The target is a MerR family transcriptional regulator from Aurantimonas, possibly a single domain of it.

Target sequence: MNLAIGDLSRRTGVKIPTIRYYEEIGLLPAPPRSAGNRRLYGEAHLRRLGFVRHARELGFDIEAIRELLDLAGHPTRPCAKADEIATAHLADIDRKRSEEHTS

Starting nanobody, numbered sequentially along the chain: QVQLQESGGGLVQAGGSLRLSCAASGSISGIAFMGWYRQAPGKEREFVAGIFWGGTLNYADSVKGRFTISRDNDTVYLQMNSLKPEDTAVYYCAAARVTSERGVGMTIYWGQGTQVTVSS

Predicted starting complex, target first:
Amino acid sequence: MNLAIGDLSRRTGVKIPTIRYYEEIGLLPAPPRSAGNRRLYGEAHLRRLGFVRHARELGFDIEAIRELLDLAGHPTRPCAKADEIATAHLADIDRKRSEEHTS
Amino acid sequence: QVQLQESGGGLVQAGGSLRLSCAASGSISGIAFMGWYRQAPGKEREFVAGIFWGGTLNYADSVKGRFTISRDNDTVYLQMNSLKPEDTAVYYCAAARVTSERGVGMTIYWGQGTQVTVSS
Repeated sequence: MNLAIGDLSRRTGVKIPTIRYYEEIGLLPAPPRSAGNRRLYGEAHLRRLGFVRHARELGFDIEAIRELLDLAGHPTRPCAKADEIATAHLADIDRKRSEEHTS
Repeated sequence: QVQLQESGGGLVQAGGSLRLSCAASGSISGIAFMGWYRQAPGKEREFVAGIFWGGTLNYADSVKGRFTISRDNDTVYLQMNSLKPEDTAVYYCAAARVTSERGVGMTIYWGQGTQVTVSS
């Protein structure tokens, strides 16, 4: 899938200046260029811009959106997994005492 | 499917406190964020406070120093102190599930809302 910026704008409902701003600040990765030096956007750009648009509609600021993207890009679901492991250890009174004495 | 159950709303005098809670249940794996939004009559819904599963906390400027968000397992709490009449609104819990399996995606789940009324 290769979209010009106008097609990306129409499909996502995000205005072209806003798309360019998101590229500038790193929320949207720089697209490859055509032989005529036009930006070519793929399906990954379409999905990411849709994600950013949806988050903005819900009131997330730019830094909150970066956090969501970081969590999506890492296997950091993770508070559930980390909580599961940590709950087993943190509920252990001996472990808490050990932390106090060994650090 | 994620279900969000809010509680703790009510009527309180200005300067008072309330504690809201939101329990998440169902298919809760992949939730990366839970938070609170509010909507007063005739106004747009606005962000209040949120907690990311990485531990980051965010607050709207209007509530910083007065509200505290916290999490215990799948339940998120909003401690609201020094309440003002301007805080009167329906408060909604929200949860964001994020995925990256087929490109980045997000699904938002909303609670039913709980009324907070602050009388002067």

Every structure and binding effect here is computed, and none is measured.

Is the A96I, G105S and I108L variant predicted to enhance affinity, reduce it or leave it alone? Enhance it. All three mutations sit in the binder's CDR3. A96 only grazes the target's L68, whereas isoleucine packs against both L68 and F60 in a shifted pose. Position 105 still just brushes the target's F51, and 108 stays on its L58. Better filling of a hydrophobic patch is a plausible explanation, though no mutation is tested alone. This variant becomes the current lead.

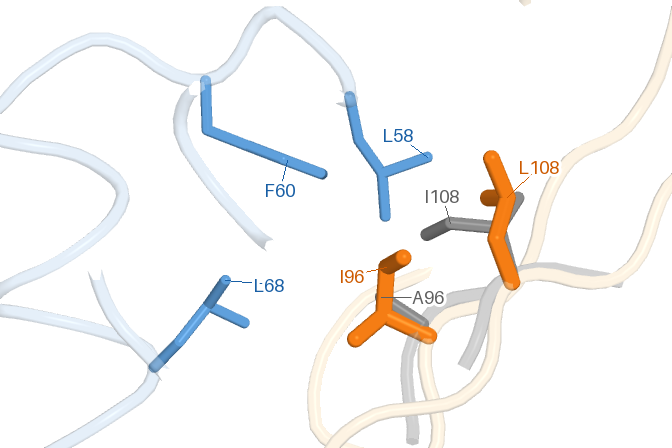
I108L and A96I near the target's L58, F60 and L68, with the old binder laid onto the new pose, old side chains in gray, new ones in orange and target residues in blue. Here and below, any dashes link polar atoms that lie close in one sampled model; only those that persist from model to model count as bonds in the text.

Say we put N58H into the binder's CDR2: gain, loss or no real change? No real change is predicted. The pose moves, but neither asparagine nor histidine holds a lasting contact with the target, so there is probably little to win or lose. The lead keeps N58.

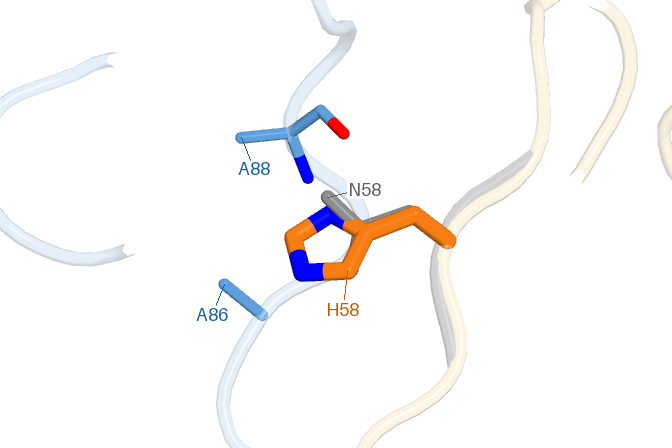
N58H with the target's A86 and A88, the old binder laid onto the new pose.

After L57Y, V98W and V104L, how well does the nanobody bind? Probably far less well, and it can no longer be placed reliably on the target. In the lead, L57 has no regular partner, V98 rests on the target's F51 and A72, and V104 lies against its R48, F51 and L69. Enlarging both valines may crowd CDR3 off these helices, though the blame can't be divided. None of the mutations is kept.

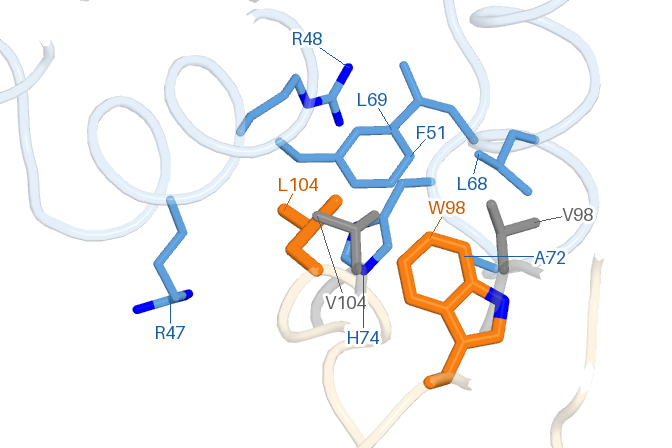
V104L and V98W among target residues including R48, F51, L69 and A72.

Is the G30R, A32S and V98A variant predicted to be the better binder? Yes, and it becomes the current lead. In CDR1, R30 reaches the target's P75, which glycine did not, and S32 keeps alanine's contact with the target's L71. A98 still meets the target's F51 and A72. As the pose shifts, framework residue Y37 settles against the target's L58, and the binder's S100 gains a backbone-to-backbone hydrogen bond with the target's A72. A smaller residue at 98 may let the loop sit closer, but the credit belongs to the set.

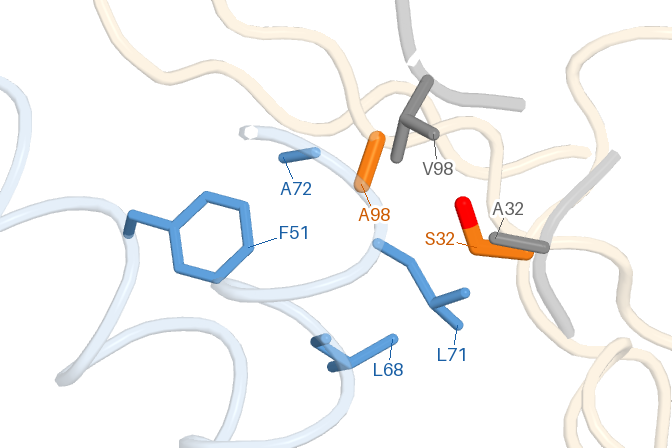
V98A and A32S by the target's F51, L68, L71 and A72, with the old binder laid onto the new pose.

Does S32Y give better affinity than the current lead has? No, the predicted affinity is much poorer, and no dependable pose emerges. Alanine and serine both fit against the target's L71, so the likely problem is a tyrosine ring too big for the space. Serine stays.

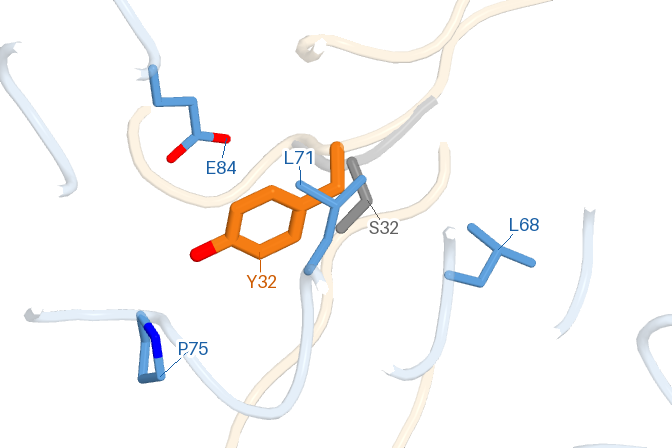
S32Y near the target's L68, L71, P75 and E84, with the variant laid onto the earlier pose.

Is G54D likely to strengthen binding? No, it probably weakens it greatly, leaving the binding mode uncertain. The binder's G54 has no stable target contact, so lost contacts don't explain this. CDR2 may need glycine's backbone freedom, or the new negative charge may be unwelcome near the target's E67. The mutation is dropped.

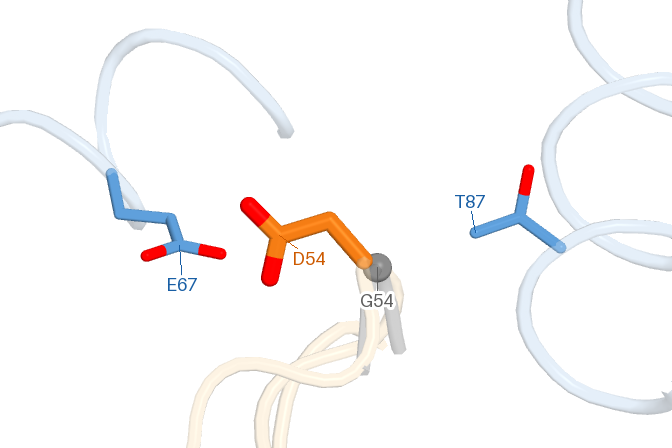
G54D with the target's E67 and T87, the variant laid onto the earlier pose.

Would F33W, W53V and T99S together enhance affinity, reduce it or be neutral? The prediction is neutral. Tryptophan at 33 lies on the target's F60, as phenylalanine did, and 99 still only skims the target's A72. V53 picks up the target's L71 where W53 had no consistent partner, but the pose shifts and the binder's S100 loses its packing on A72. These changes may cancel out, and the lead is unchanged.

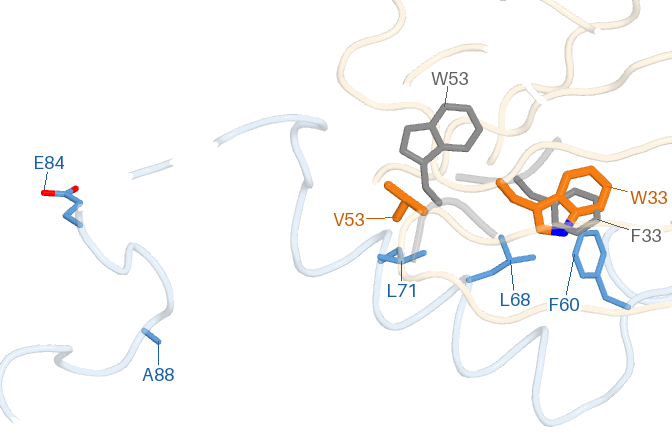
W53V and F33W with target residues including F60, L68 and L71.

Suppose we introduce I31D in CDR1: gain, loss or no real change? A predicted loss. Isoleucine has no firm target contact, and aspartate only brushes the target's L71, a poor partner for a charge. In the altered pose, the binder's G103 and V104 find the target's H74, but its S32 leaves L71 and its S100 loses the hydrogen bonds to the target's A72. The new contacts apparently don't repay the old, so I31 stays.

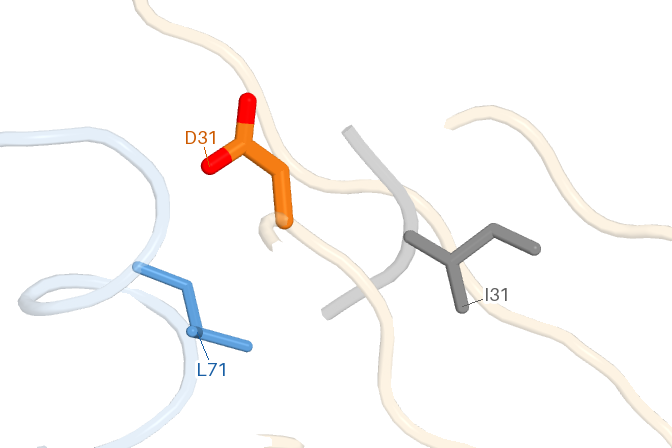
I31D beside the target's L71.

With T56D, S105F and M106Y, how well does the binder hold on? Probably much less well, with no trustworthy pose. The lead's T56 hydrogen-bonds to the target's E67, which aspartate would tend to repel. Its S105 grazes the target's F51, while its flexible M106 fits against the target's F51, H54 and A55, where rigid rings might clash. Any of these could be responsible, and all are discarded.

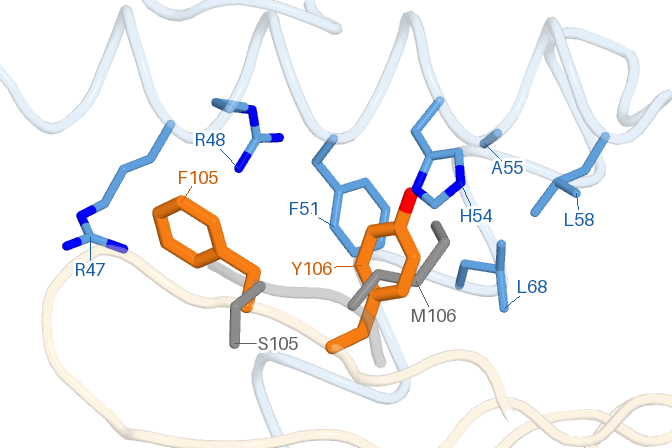
M106Y and S105F near target residues including F51, H54 and A55, with the variant laid onto the earlier pose.

Is the F52Y variant predicted to bind better? No, far worse, and its position on the target is unresolved. In CDR2, F52 nestles among the target's F60, A64, E67, L68 and L71. Tyrosine adds only a hydroxyl, but this largely nonpolar pocket may offer it neither room nor a hydrogen-bond partner. The lead keeps F52.

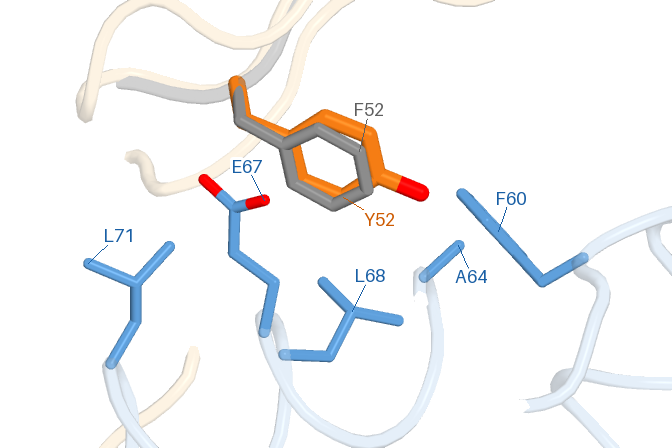
F52Y among the target's F60, A64, E67, L68 and L71, with the variant laid onto the earlier pose.

Does L108F improve on the current lead's affinity? No, a large drop is predicted, and the complex can't be modelled with confidence. Isoleucine and leucine at this CDR3 position both pack against the target's L58. Phenylalanine is hydrophobic too, so its bulk or flat shape is the likelier obstacle. It is not carried forward.

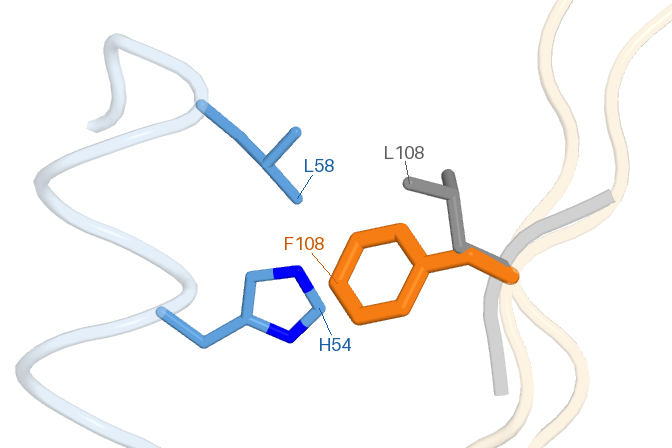
L108F by the target's H54 and L58, with the variant laid onto the earlier pose.

Is F52H likely to tighten binding? No, it probably weakens it severely, and no convincing pose is found. Histidine puts a smaller, more polar ring where phenylalanine meets the target's F60, A64, E67, L68 and L71. Taken with the tyrosine result, this suggests the pocket prefers a wholly nonpolar ring. F52 stays.

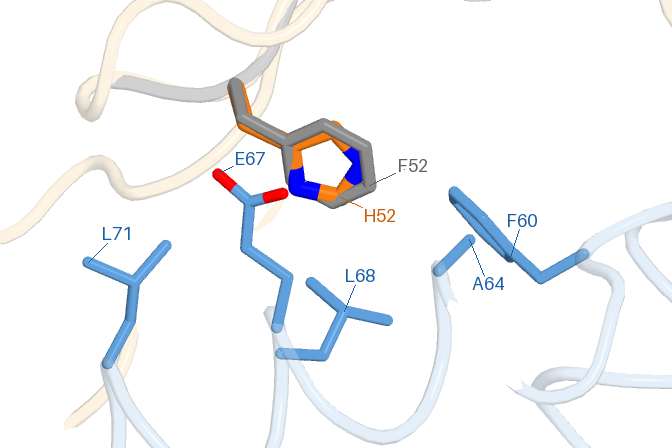
F52H among the target's F60, A64, E67, L68 and L71, with the variant laid onto the earlier pose.

Do R30M, G55W and M106L raise affinity, lower it or make no difference? They are predicted to lower it sharply, leaving no clear binding mode. The mutations replace the arginine on the target's P75, a CDR2 glycine with no persistent contact, and the methionine on the target's F51, H54 and A55. Branched leucine may fit that last site poorly, or tryptophan may distort CDR2. The causes can't be separated, and the lead stands.

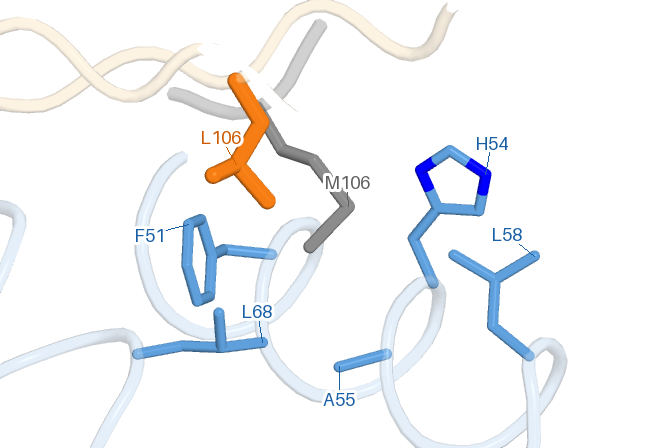
M106L near target residues including F51, H54 and A55, with the variant laid onto the earlier pose.

Say we make G55N, L57Q and S105G: gain, loss or much the same? A large predicted loss, with no settled pose. The binder's G55 and L57 don't steadily touch the target, and its S105 only skims the target's F51, so contacts offer little explanation. Position 105 was glycine at the start, which tentatively points to the CDR2 mutations and their effect on loop shape. None is adopted.

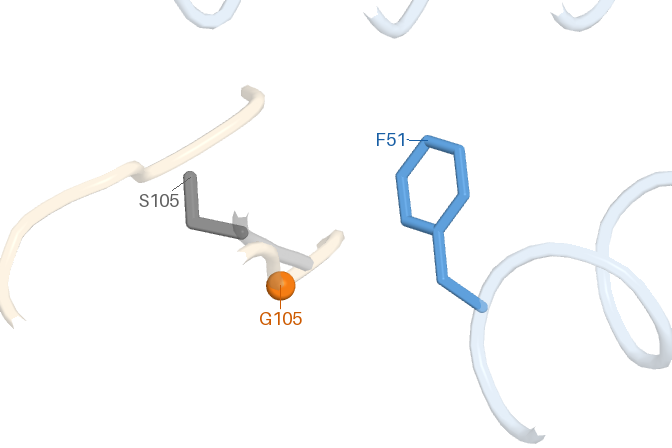
S105G beside the target's F51.

After R30T, F52Y and S105N, how does binding compare? It is probably far weaker, and the nanobody's placement is unreliable. In the lead, R30 meets the target's P75, S105 lightly touches its F51, and F52 fills the pocket by its L68 and L71. F52Y alone already gives a large predicted loss, so we learn only that the other mutations don't rescue it. The lead is retained.

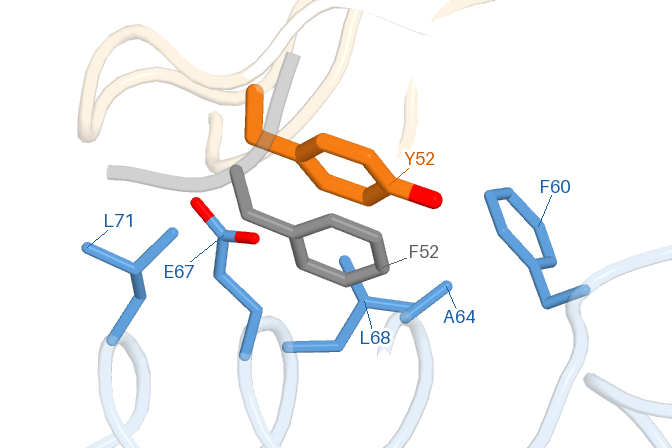
F52Y with the target's F60, A64, E67, L68 and L71.

Is the F33W, N58K and R102G variant predicted to beat the current lead? No, it is predicted to bind worse. K58 forms a salt bridge with the target's D61, where asparagine only grazed its F60 and A64. Position 33 stays on F60, and 102 remains marginal against the target's R47. But the pose shifts, and the binder's Y37, S100 and M106 lose their packing on the target's L58, A72 and A55, respectively. The salt bridge seems not to cover that cost, and the variant is set aside.

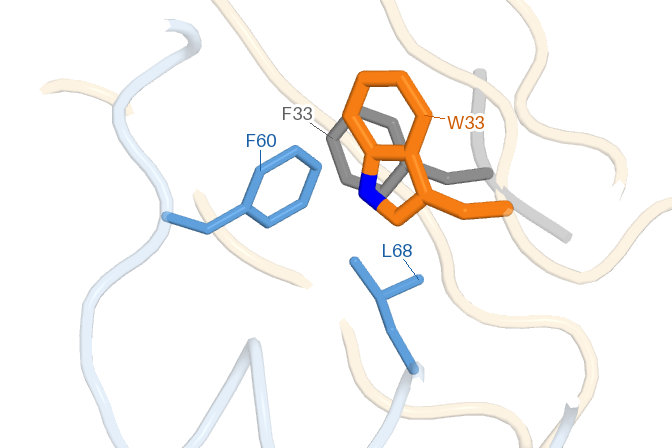
F33W next to the target's F60 and L68.

Does L108V give better affinity than the current lead has? Yes, better affinity is predicted, and the mutation is kept. Leucine packs on the target's L58, while the shorter valine only brushes L58 and the target's H54. The pose shifts, and although the binder's S100 loses its packing on the target's A72, its W53 now rests against the target's R77 and P78. Trimming 108 may let the nanobody settle toward that loop, which would put the benefit far from the mutation.

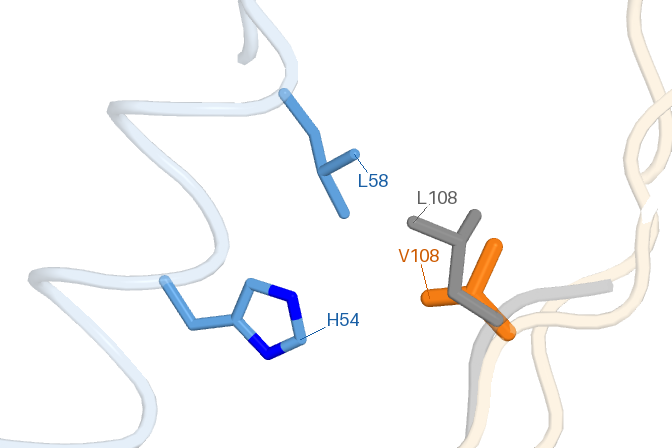
L108V beside the target's H54 and L58.

This variant is the best design overall, carrying G30R, A32S, A96I, V98A, G105S and I108V. It is predicted to bind far better than the start, although its modelled interface is only moderately certain.

Final sequence: QVQLQESGGGLVQAGGSLRLSCAASGSISRISFMGWYRQAPGKEREFVAGIFWGGTLNYADSVKGRFTISRDNDTVYLQMNSLKPEDTAVYYCAAIRATSERGVSMTVYWGQGTQVTVSS

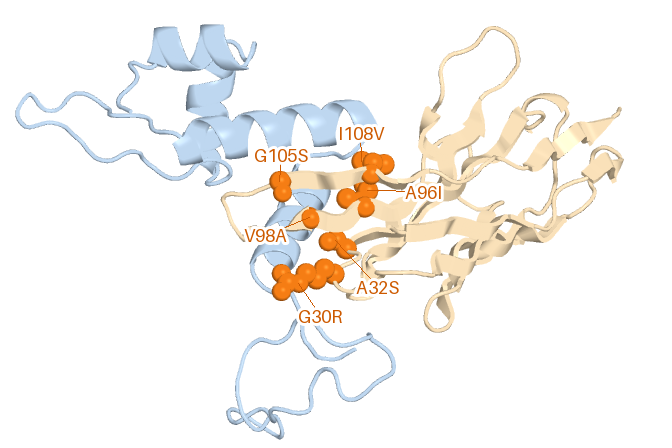
The final complex, with the target in pale blue, the binder in pale orange and side chains that differ from the start as orange spheres.

So what does this target want? The predictions favor nonpolar packing on its helices and the neighboring F60. The clearest preference is for phenylalanine at binder position 52, among the target's F60, A64, E67, L68 and L71. An aromatic ring at 33 and isoleucine at 96 also cover F60, while the binder's A98, V104 and M106 gather around the target's F51.

Around that core, the favored design hydrogen-bonds through T56 to the target's E67, and through Y37 and S100 to the target's backbone at L58 and A72. Its R30 reaches the target's P75, and its W53 lies along the target's R77, P78 and C79, hydrogen-bonding to the P78 backbone.

The predictions favor small side chains at binder positions 32 and 108, and probably 98. They disfavor polar rings at 52, bulky rings at 32 and 108, and aspartate at 31 or 54. Keeping the binder's G55, L57 and M106 also looks prudent, though those were only changed alongside other residues.